# Designing a Nanobody Loop Against a PqqD Family Protein

The target is a PqqD family protein from Acidobacteriota, possibly one domain of a longer chain. Family members are best known as small peptide-binding partners in the making of the redox cofactor PQQ.

Target sequence: MRPIARTNDLVVKRDTGQLYIEDVVNRKYIFLNPTSAYVWEKCDGKKDESAIAQEMGKDLGVDVSESFVSQIMNNLFAEELLVPEFM

The binder is a nanobody, a single antibody domain that reaches its target through three variable loops, CDR1 to CDR3. Residues are numbered sequentially along each chain.

Starting binder sequence: QVQLQESGGGLVQPGGSLRLSCTASESLLRKSSVGWYRQISGKERELVARISRKDDGTDYSDSVKGRFTITRDNTKNTVYLQMNSLKRGDTAVYYCNAFQTSPYFERFIWGQGTQVTVSS

The predicted pose of the binder on its target:
């Protein structure tokens, strides 16, 4: 799956590597930690868990598993911050 | 998708009582600490009462201690605010709030609010 970071009805602010997201429709405020913000920002409809884990590992200089990225994606989907690529 | 809904506001005389209800899904309440906040006209929203997710520990603002009681009923998926001995200074819009933290994010959800008016 190659999800897309949702952009509609969100107000997004950055503060020193963290993201603050106001979801206007759901009256919800979400503060993403740096790794979750990284994954969310890489979801452009062209990258799956494997691709993001490889980029993250290269950027950070450590091994990053697909399962770690998958857990983040599942949590972002549960908070309605990602959209599937074919919807 | 509204998952948090307040009810029970209204007009009451000084010295009267009201009970506010905050209803949510079972999963939201099980995962969240719940608080009641109020916004007095012209002022910023302030905490009134809070009940912890795990141990149902409670915390109250000094202005309401002894008069207000927050309780959780998980069988009804509802958190209550019992407000006794109401004063004109308690007039405000009251909001319910659900807070959850995880290893990935912190999340806050607010209700739409319910008006409480204390007037003779």
């Amino acid at each position: 799956m190659r999800p897309i970071a949702r952009t509609n009805d969100l107000v997004v602010k950055r503060d020193t590597g963290q993201l603050y997201i106001e979801d206007v429709v759901n009256r919800k405020y979400i503060f993403l930690n740096p790794t979750s913000a990284y994954v969310w920002e890489k979801c452009d409809g062209k990258k799956d868990e494997s691709a993001i884990a490889q980029e993250m590992g290269k950027d950070l200089g450590v091994d990053v598993s697909e399962s770690f990225v998958s857990q983040i994606m599942n949590n972002l989907f549960a908070e309605e911050l990602l959209v599937p690529e074919f919807m | 998708q509204v998952q948090l809904q307040e009810s029970g506001g209204g007009l009451v005389q000084p010295g009267g009582s009201l009970r506010l209800s905050c209803t949510a899904s079972e999963s939201l309440l099980r995962k969240s600490s719940v608080g009641w906040y109020r916004q007095i006209s012209g002022k910023e929203r302030e905490l009134v009462a809070r009940i912890s997710r795990k141990d149902d520990g409670t915390d109250y603002s000094d202005s309401v201690k002894g008069r207000f009681t927050i309780t959780r009923d998980n069988t009804k998926n509802t958190v209550y605010l019992q407000m006794n001995s109401l004063k004109r200074g308690d007039t405000a819009v009251y909001y319910c709030n659900a807070f959850q933290t995880s290893p990935y994010f912190e999340r806050f959800i607010w209700g739409q609010g319910t008006q409480v008016t204390v007037s003779s």

The site combines a target strand, Arg27 to Leu32, with a nearby helix carrying Gln71, Ile72, Asn75 and Glu79. The strand offers backbone hydrogen-bonding groups and greasy side chains; the helix adds polar groups and the negative charge of Glu79.

In the starting model, CDR3 does most of the work. Binder Glu106 and Phe108 pair through their backbones with target Phe31 and Tyr29. Binder Tyr104 reaches Gln71, Ile72 and Asn75, Phe105 covers Ile30 and Leu32, and Arg107 forms a salt bridge with Glu79. Framework residues Trp110 and Gln112 meet Arg27.

All structures here are computed, and the binding outcomes are estimates derived from predicted interfaces, not laboratory measurements. Each candidate is compared with the template, meaning the best design so far.

## Phenylalanine 99 to leucine, tyrosine 104 to phenylalanine, phenylalanine 105 to leucine

This candidate carries three CDR3 mutations. Together they are predicted to be severely damaging, so the template stays. Before the change, Tyr104 hydrogen-bonds to target Gln71 and Phe105 lies against Ile30 and Leu32, while Phe99 has no steady contact. Afterwards the model gives no reliable placement for the loop, so the contacts cannot say which mutation is at fault.

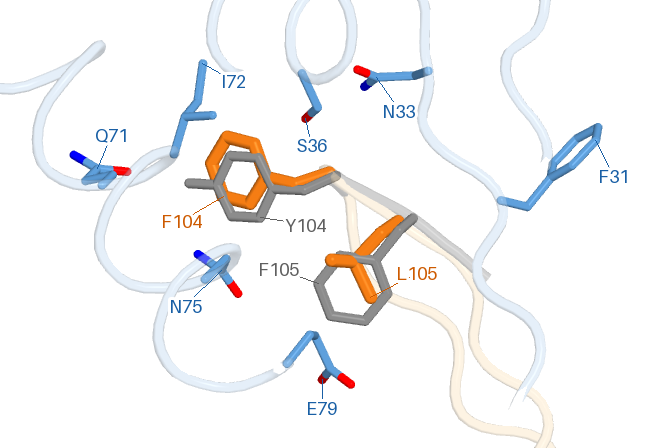
Tyrosine 104 to phenylalanine and phenylalanine 105 to leucine, with the old side chains in gray, the new ones in orange, and target Phe31, Asn33, Ser36, Gln71, Ile72, Asn75 and Glu79 in blue. Here and below, any dashes link polar atoms that lie close in one sampled model; the discussion ignores those that don't recur across predictions.

## Proline 103 to asparagine, phenylalanine 105 to arginine, glutamate 106 to tyrosine

Three neighboring CDR3 residues change at once. Predicted binding is greatly reduced, and the template is kept. Phe105 had covered target Ile30 and Leu32; a charged arginine probably suits that greasy patch poorly. Since the new loop has no dependable modelled position, this remains a guess, and the other two mutations may share the blame.

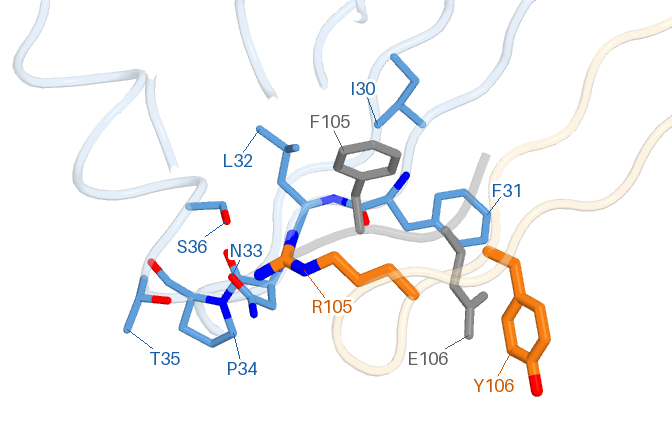
Phenylalanine 105 to arginine and glutamate 106 to tyrosine, laid onto the earlier design's pose, with target Ile30, Phe31, Leu32, Asn33, Pro34, Thr35 and Ser36.

## Glutamine 100 to lysine

A single mutation in CDR3 swaps a neutral side chain for a positive one. Predicted binding is improved, and this candidate becomes the template. Gln100 has no steady partner, whereas Lys100 forms a salt bridge with target Glu79. Opposite charges offer a likely reason for the gain, which outweighs the loss of Phe108's contact with the Tyr29 side chain.

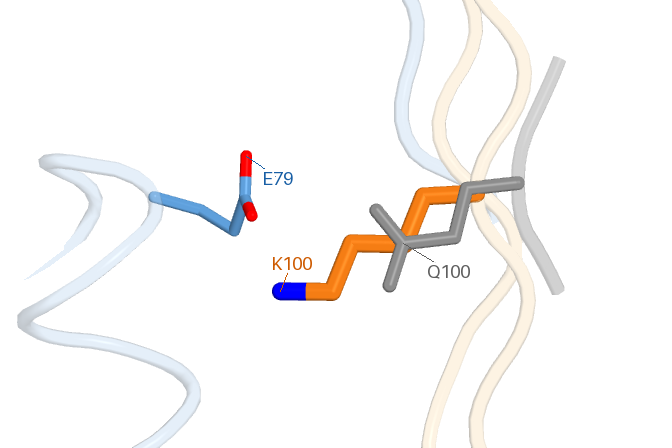
Glutamine 100 to lysine, with target Glu79.

## Lysine 100 to arginine, arginine 107 to lysine, phenylalanine 108 to asparagine

Two positive residues trade identities and an aromatic one becomes polar, all in CDR3. The calculation strongly disfavors the set; the template does not move. Arg100 keeps the charge but only grazes target Glu79, while Lys107 retains its salt bridge there. Asn108 keeps the backbone pairing with Tyr29 and gives up Phe31. The weakened contact at position 100 may contribute, but the mutations are not separated.

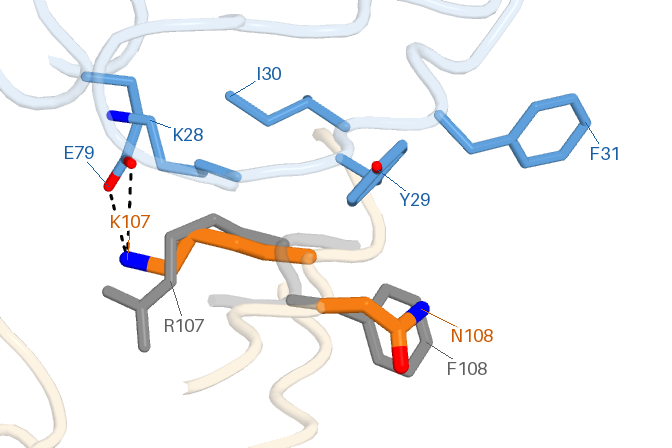
Arginine 107 to lysine and phenylalanine 108 to asparagine, with target Lys28, Tyr29, Ile30, Phe31 and Glu79.

## Serine 102 to alanine, phenylalanine 105 to leucine

Both mutations trim CDR3 side chains. The modelled interaction gets much weaker, and the template is retained. Leu105 still touches target Leu32, Asn75 and Glu79 but leaves Ile30, and residue 102 sits at the margin of Asn75 either way. Nearby, Tyr104 loses its hydrogen bond to Gln71 and Pro103 its backbone bond to Asn33. These lost polar contacts may explain the drop, though not which mutation causes them.

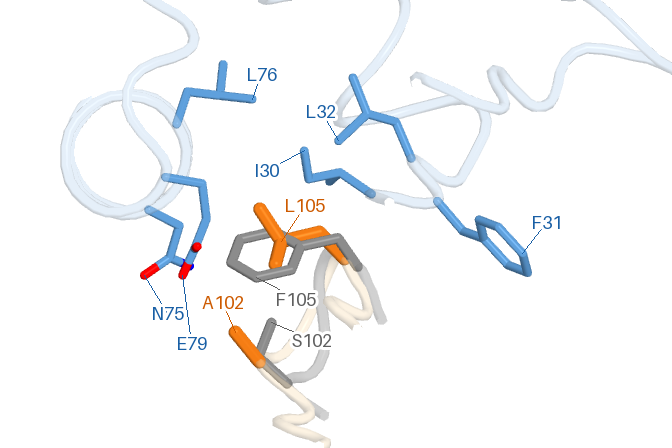
Phenylalanine 105 to leucine and serine 102 to alanine, with target Ile30, Phe31, Leu32, Asn75, Leu76 and Glu79.

## Tyrosine 104 to methionine, phenylalanine 105 to leucine, arginine 107 to lysine

Three of the main CDR3 contact residues change together. This is expected to hurt badly, and the template survives. Methionine cannot replace tyrosine's side-chain hydrogen bond to target Gln71, and it is not aromatic. That may matter, but the modelled loop is too uncertain to assign the loss to any one mutation.

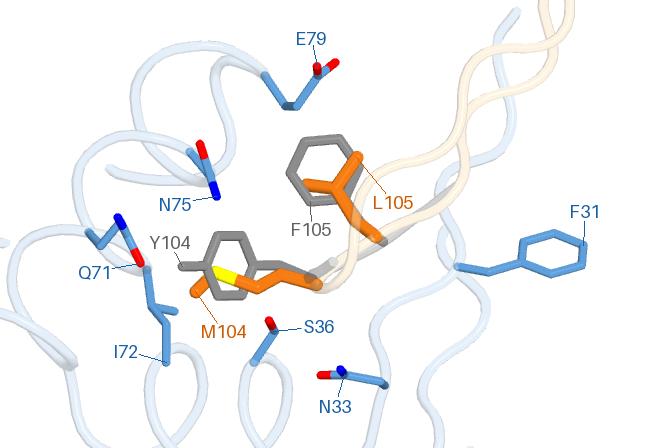
Tyrosine 104 to methionine and phenylalanine 105 to leucine, with target Phe31, Asn33, Ser36, Gln71, Ile72, Asn75 and Glu79.

## Phenylalanine 108 to asparagine

Here one CDR3 mutation is tested alone. Predicted binding is essentially unchanged, so the template remains as it was. Phe108 pairs through its backbone with target Tyr29 and rests its ring on Phe31. Asn108 gives up the ring contact and keeps the pairing. The preserved backbone bond plausibly explains why the swap is tolerated.

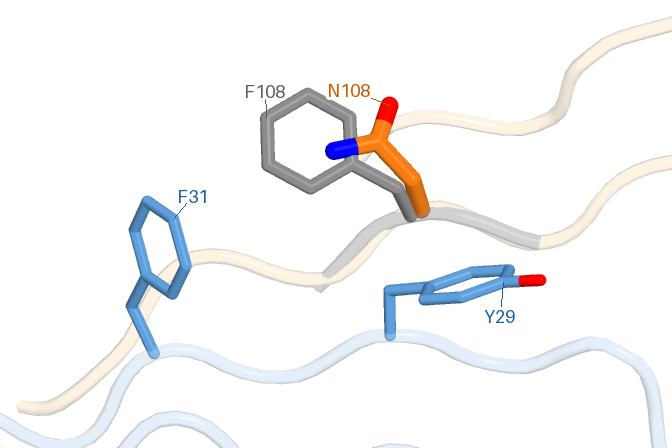
Phenylalanine 108 to asparagine, with target Tyr29 and Phe31.

## Tyrosine 104 to phenylalanine, phenylalanine 105 to valine

One mutation removes a hydroxyl, and the other shrinks an aromatic side chain. Predicted binding is reduced, and the template holds. Phe104 loses the hydrogen bond to target Gln71 but gains contact with Phe68. Val105 meets only Leu32, where Phe105 also reached Ile30, Asn75 and Glu79. Valine's small size may leave the surface undercovered, though the pair is tested only together.

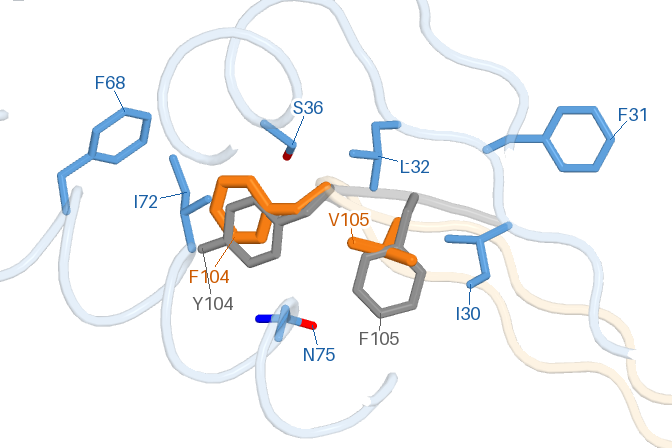
Tyrosine 104 to phenylalanine and phenylalanine 105 to valine, with target Ile30, Phe31, Leu32, Ser36, Phe68, Ile72 and Asn75.

## Phenylalanine 105 to leucine, phenylalanine 108 to asparagine

This candidate replaces two CDR3 aromatics. The pair is predicted to be advantageous and becomes the new template. Leu105 keeps target Leu32, Asn75 and Glu79, while Asn108 keeps its backbone pairing with Tyr29. Asparagine alone made no real difference, so leucine may supply the benefit, at least beside Asn108. The contact list, which shows no gain, does not explain why.

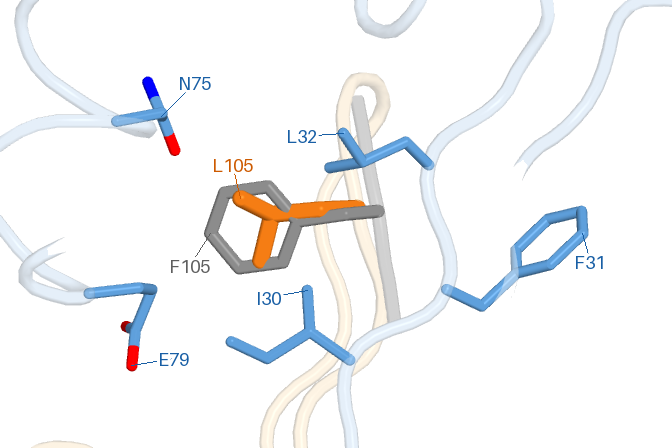
Phenylalanine 105 to leucine, with target Ile30, Phe31, Leu32, Asn75 and Glu79.

## Glycine 57 to alanine, serine 102 to threonine, tyrosine 104 to phenylalanine

One CDR2 mutation joins two in CDR3. Predicted binding is improved, and all three enter the template. Residue 57 has no steady target contact before or after. Thr102 gains a hydrogen bond and closer contact with target Asn75, where Ser102 made only marginal contact. Phe104 gives up the bond to Gln71 and adds Phe68. The new Asn75 contacts may help, but the credit belongs to the set.

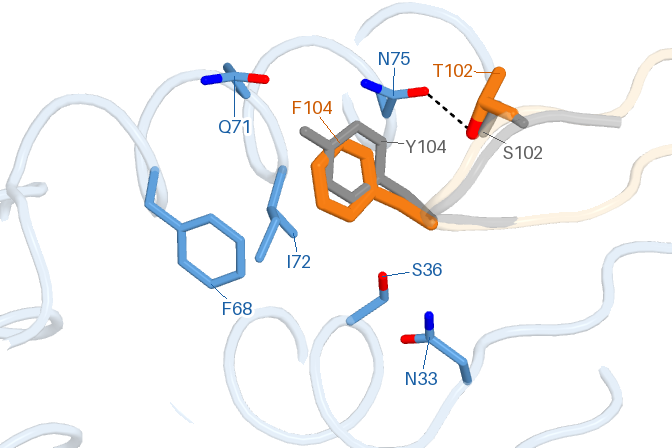
Tyrosine 104 to phenylalanine and serine 102 to threonine, with target Asn33, Ser36, Phe68, Gln71, Ile72 and Asn75.

## Leucine 29 to phenylalanine, threonine 101 to isoleucine

The first mutation sits in CDR1, the second in CDR3. Together they are predicted to be strongly damaging, and the template stands. Neither position has a steady target contact in either version, so the contacts do not explain the result. An indirect effect on loop shape is possible but not shown.

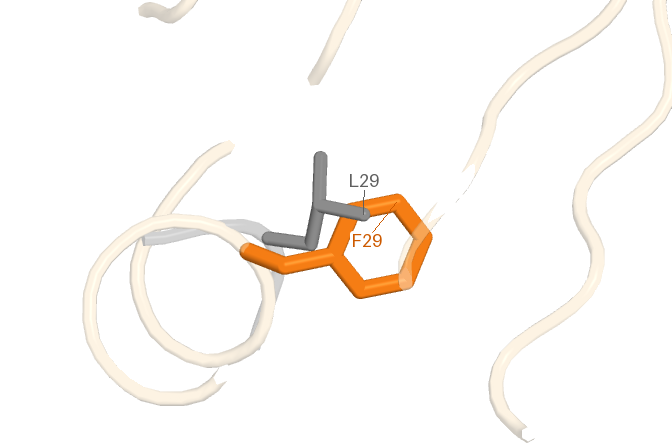
Leucine 29 to phenylalanine, with no target residue close enough to be drawn.

## Asparagine 108 to leucine

A polar CDR3 side chain becomes a greasy one. Predicted binding falls sharply, and the template is unchanged. Leu108 still pairs through its backbone with target Tyr29. Away from the mutation, binder Gln1 and Gln3 lose their contacts with Val25 and Asn26. Greasiness alone is a poor explanation, because phenylalanine and asparagine performed alike here in an earlier template; the cause stays open.

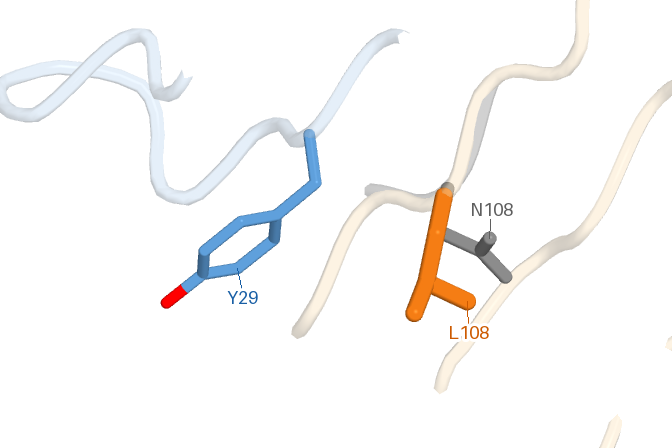
Asparagine 108 to leucine, with target Tyr29.

## Leucine 105 to glycine, asparagine 108 to aspartate

One CDR3 side chain is removed and another gains a negative charge. The calculation strongly disfavors the pair, leaving the template in place. Leu105 had covered target Ile30, Leu32, Asn75 and Glu79; Gly105 makes only fleeting contact with Phe31 and Asn33. Asp108 keeps the backbone pairing with Tyr29. Losing the greasy side chain is a likely contributor, though the aspartate is not tested separately.

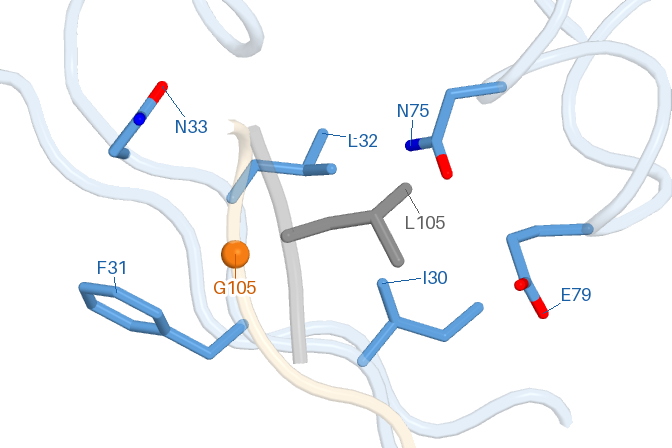
Leucine 105 to glycine, with target Ile30, Phe31, Leu32, Asn33, Asn75 and Glu79.

## Leucine 29 to phenylalanine, aspartate 56 to glycine, proline 103 to arginine

These mutations touch all three variable loops. As a set they are predicted to be tolerated, with no clear change, so the template is not replaced. Residues 29 and 56 lack steady target contacts. Arg103 keeps the hydrogen bond to target Asn33, which comes from its backbone and so need not depend on the side chain. Gln1 and Gln3 lose their contacts here too, so that loss need not lower the prediction.

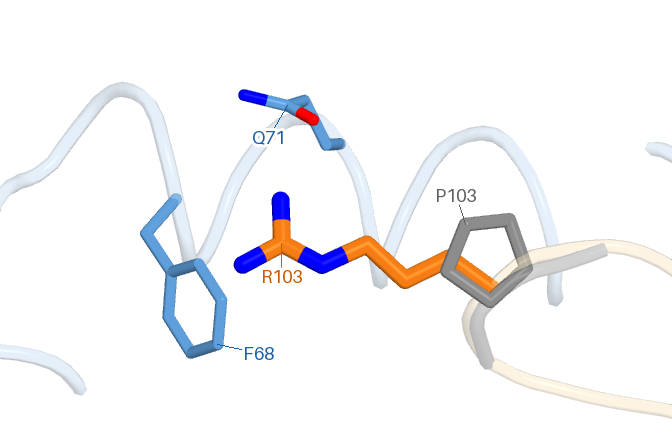
Proline 103 to arginine, with target Phe68 and Gln71.

## Lysine 100 to glutamate

This single mutation reverses a charge in CDR3. Predicted binding is reduced, and the template keeps its lysine. Lys100 forms a salt bridge with target Glu79; Glu100 places a second negative charge close to it. Repulsion between like charges is the probable reason.

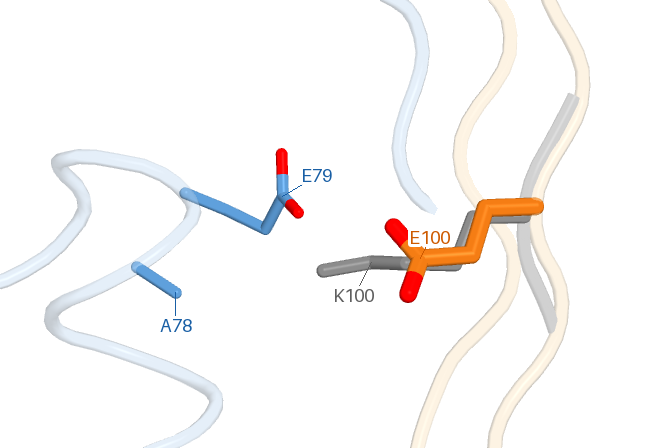
Lysine 100 to glutamate, with target Ala78 and Glu79.

## Proline 103 to histidine, leucine 105 to serine, isoleucine 109 to leucine

Three CDR3 positions change together. The modelled interaction becomes much weaker, and the template persists. His103 keeps the backbone bond to target Asn33, and Leu109 still touches Lys28. Ser105 gains a hydrogen bond to Asn75 but loses the contacts with Ile30 and Leu32. Swapping a greasy side chain for a small polar one may be costly here, although the three are not isolated.

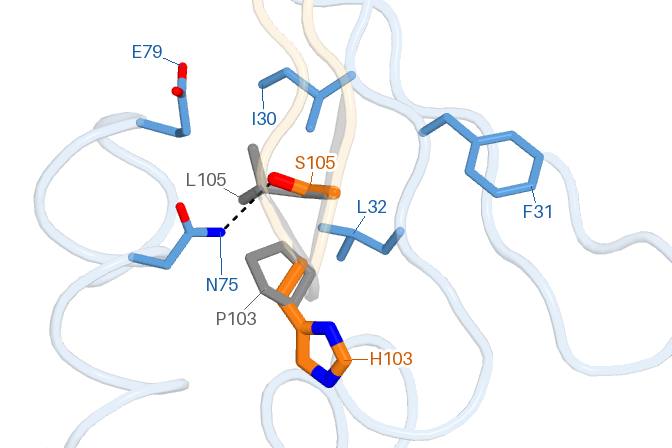
Leucine 105 to serine and proline 103 to histidine, with target Ile30, Phe31, Leu32, Asn75 and Glu79.

## Arginine 107 to methionine

A long charged CDR3 side chain becomes a long neutral one. This is expected to hurt, so the template retains arginine. Met107 still touches target Lys28, Ile30 and Glu79, but the salt bridge with Glu79 is gone. Loss of that charge pairing is the simplest explanation.

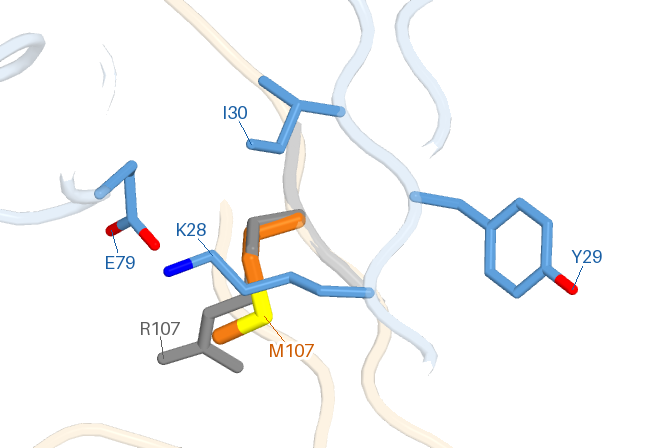
Arginine 107 to methionine, with target Lys28, Tyr29, Ile30 and Glu79.

## Threonine 102 to asparagine, leucine 105 to asparagine

Two CDR3 positions both become asparagine. Predicted binding is greatly reduced, and the template is again retained. Thr102 had bonded to target Asn75, and Leu105 had covered Ile30 and Leu32. A polar residue at 105 probably fits that greasy surface poorly, but the model offers no trustworthy new loop position to confirm it.

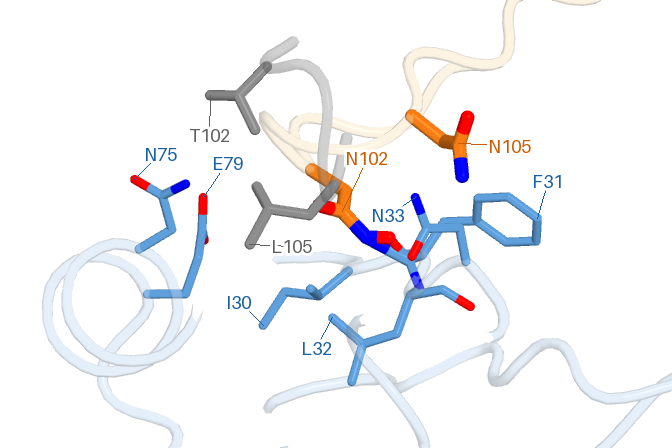
Leucine 105 to asparagine and threonine 102 to asparagine, with target Ile30, Phe31, Leu32, Asn33, Asn75 and Glu79.

## The best design

The overall best is the candidate that added alanine 57, threonine 102 and phenylalanine 104 to a template already holding lysine 100, leucine 105 and asparagine 108. Its binding is predicted to be far better than that of the starting design.

Final binder sequence: QVQLQESGGGLVQPGGSLRLSCTASESLLRKSSVGWYRQISGKERELVARISRKDDATDYSDSVKGRFTITRDNTKNTVYLQMNSLKRGDTAVYYCNAFKTTPFLERNIWGQGTQVTVSS

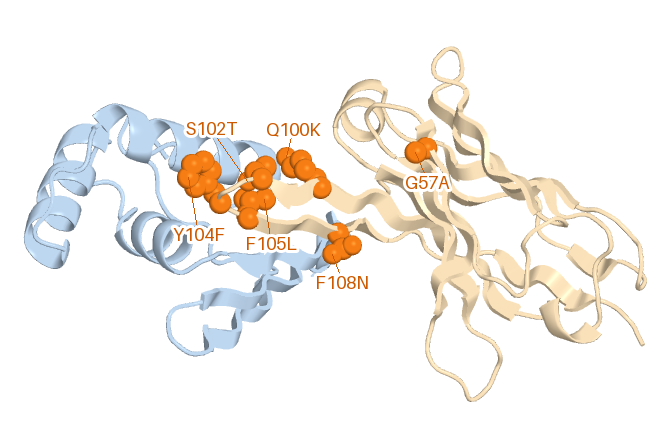
The whole final complex, with the target in pale blue, the binder in pale orange, and side chains that differ from the start as orange spheres.

## What this target wants from a binder

The predictions favor a CDR3 that lines the target strand with backbone hydrogen bonds while its side chains reach the helix. The clearest lesson is charge. Glu79 favors a positive partner: lysine at 100 helps and glutamate hurts, each tested alone, and replacing Arg107 with methionine also hurts. Arginine at 100 and lysine at 107 appear only in losing sets, so their own effects are unknown.

Position 105 faces Ile30 and Leu32 and seems to want a sizeable greasy side chain. Leucine is the best choice found, but only beside asparagine 108; it also appears in losing sets with phenylalanine there. Valine, glycine, serine, asparagine and arginine all belong to losing combinations, so avoiding them is sensible rather than proven.

At 104, an aromatic residue is the safer choice. Phenylalanine works in the best design, though not in every combination. Threonine at 102 suits Asn75, with its credit shared. At 103 the useful bond comes from the backbone, and arginine is tolerated within its set.

Position 108 pairs with Tyr29 through its backbone, yet its side chain still matters: asparagine is favored over leucine. Finally, residues without target contacts are not automatically free to change. Isoleucine at 101 deserves caution, since its losing partner, phenylalanine 29, is tolerated in another set.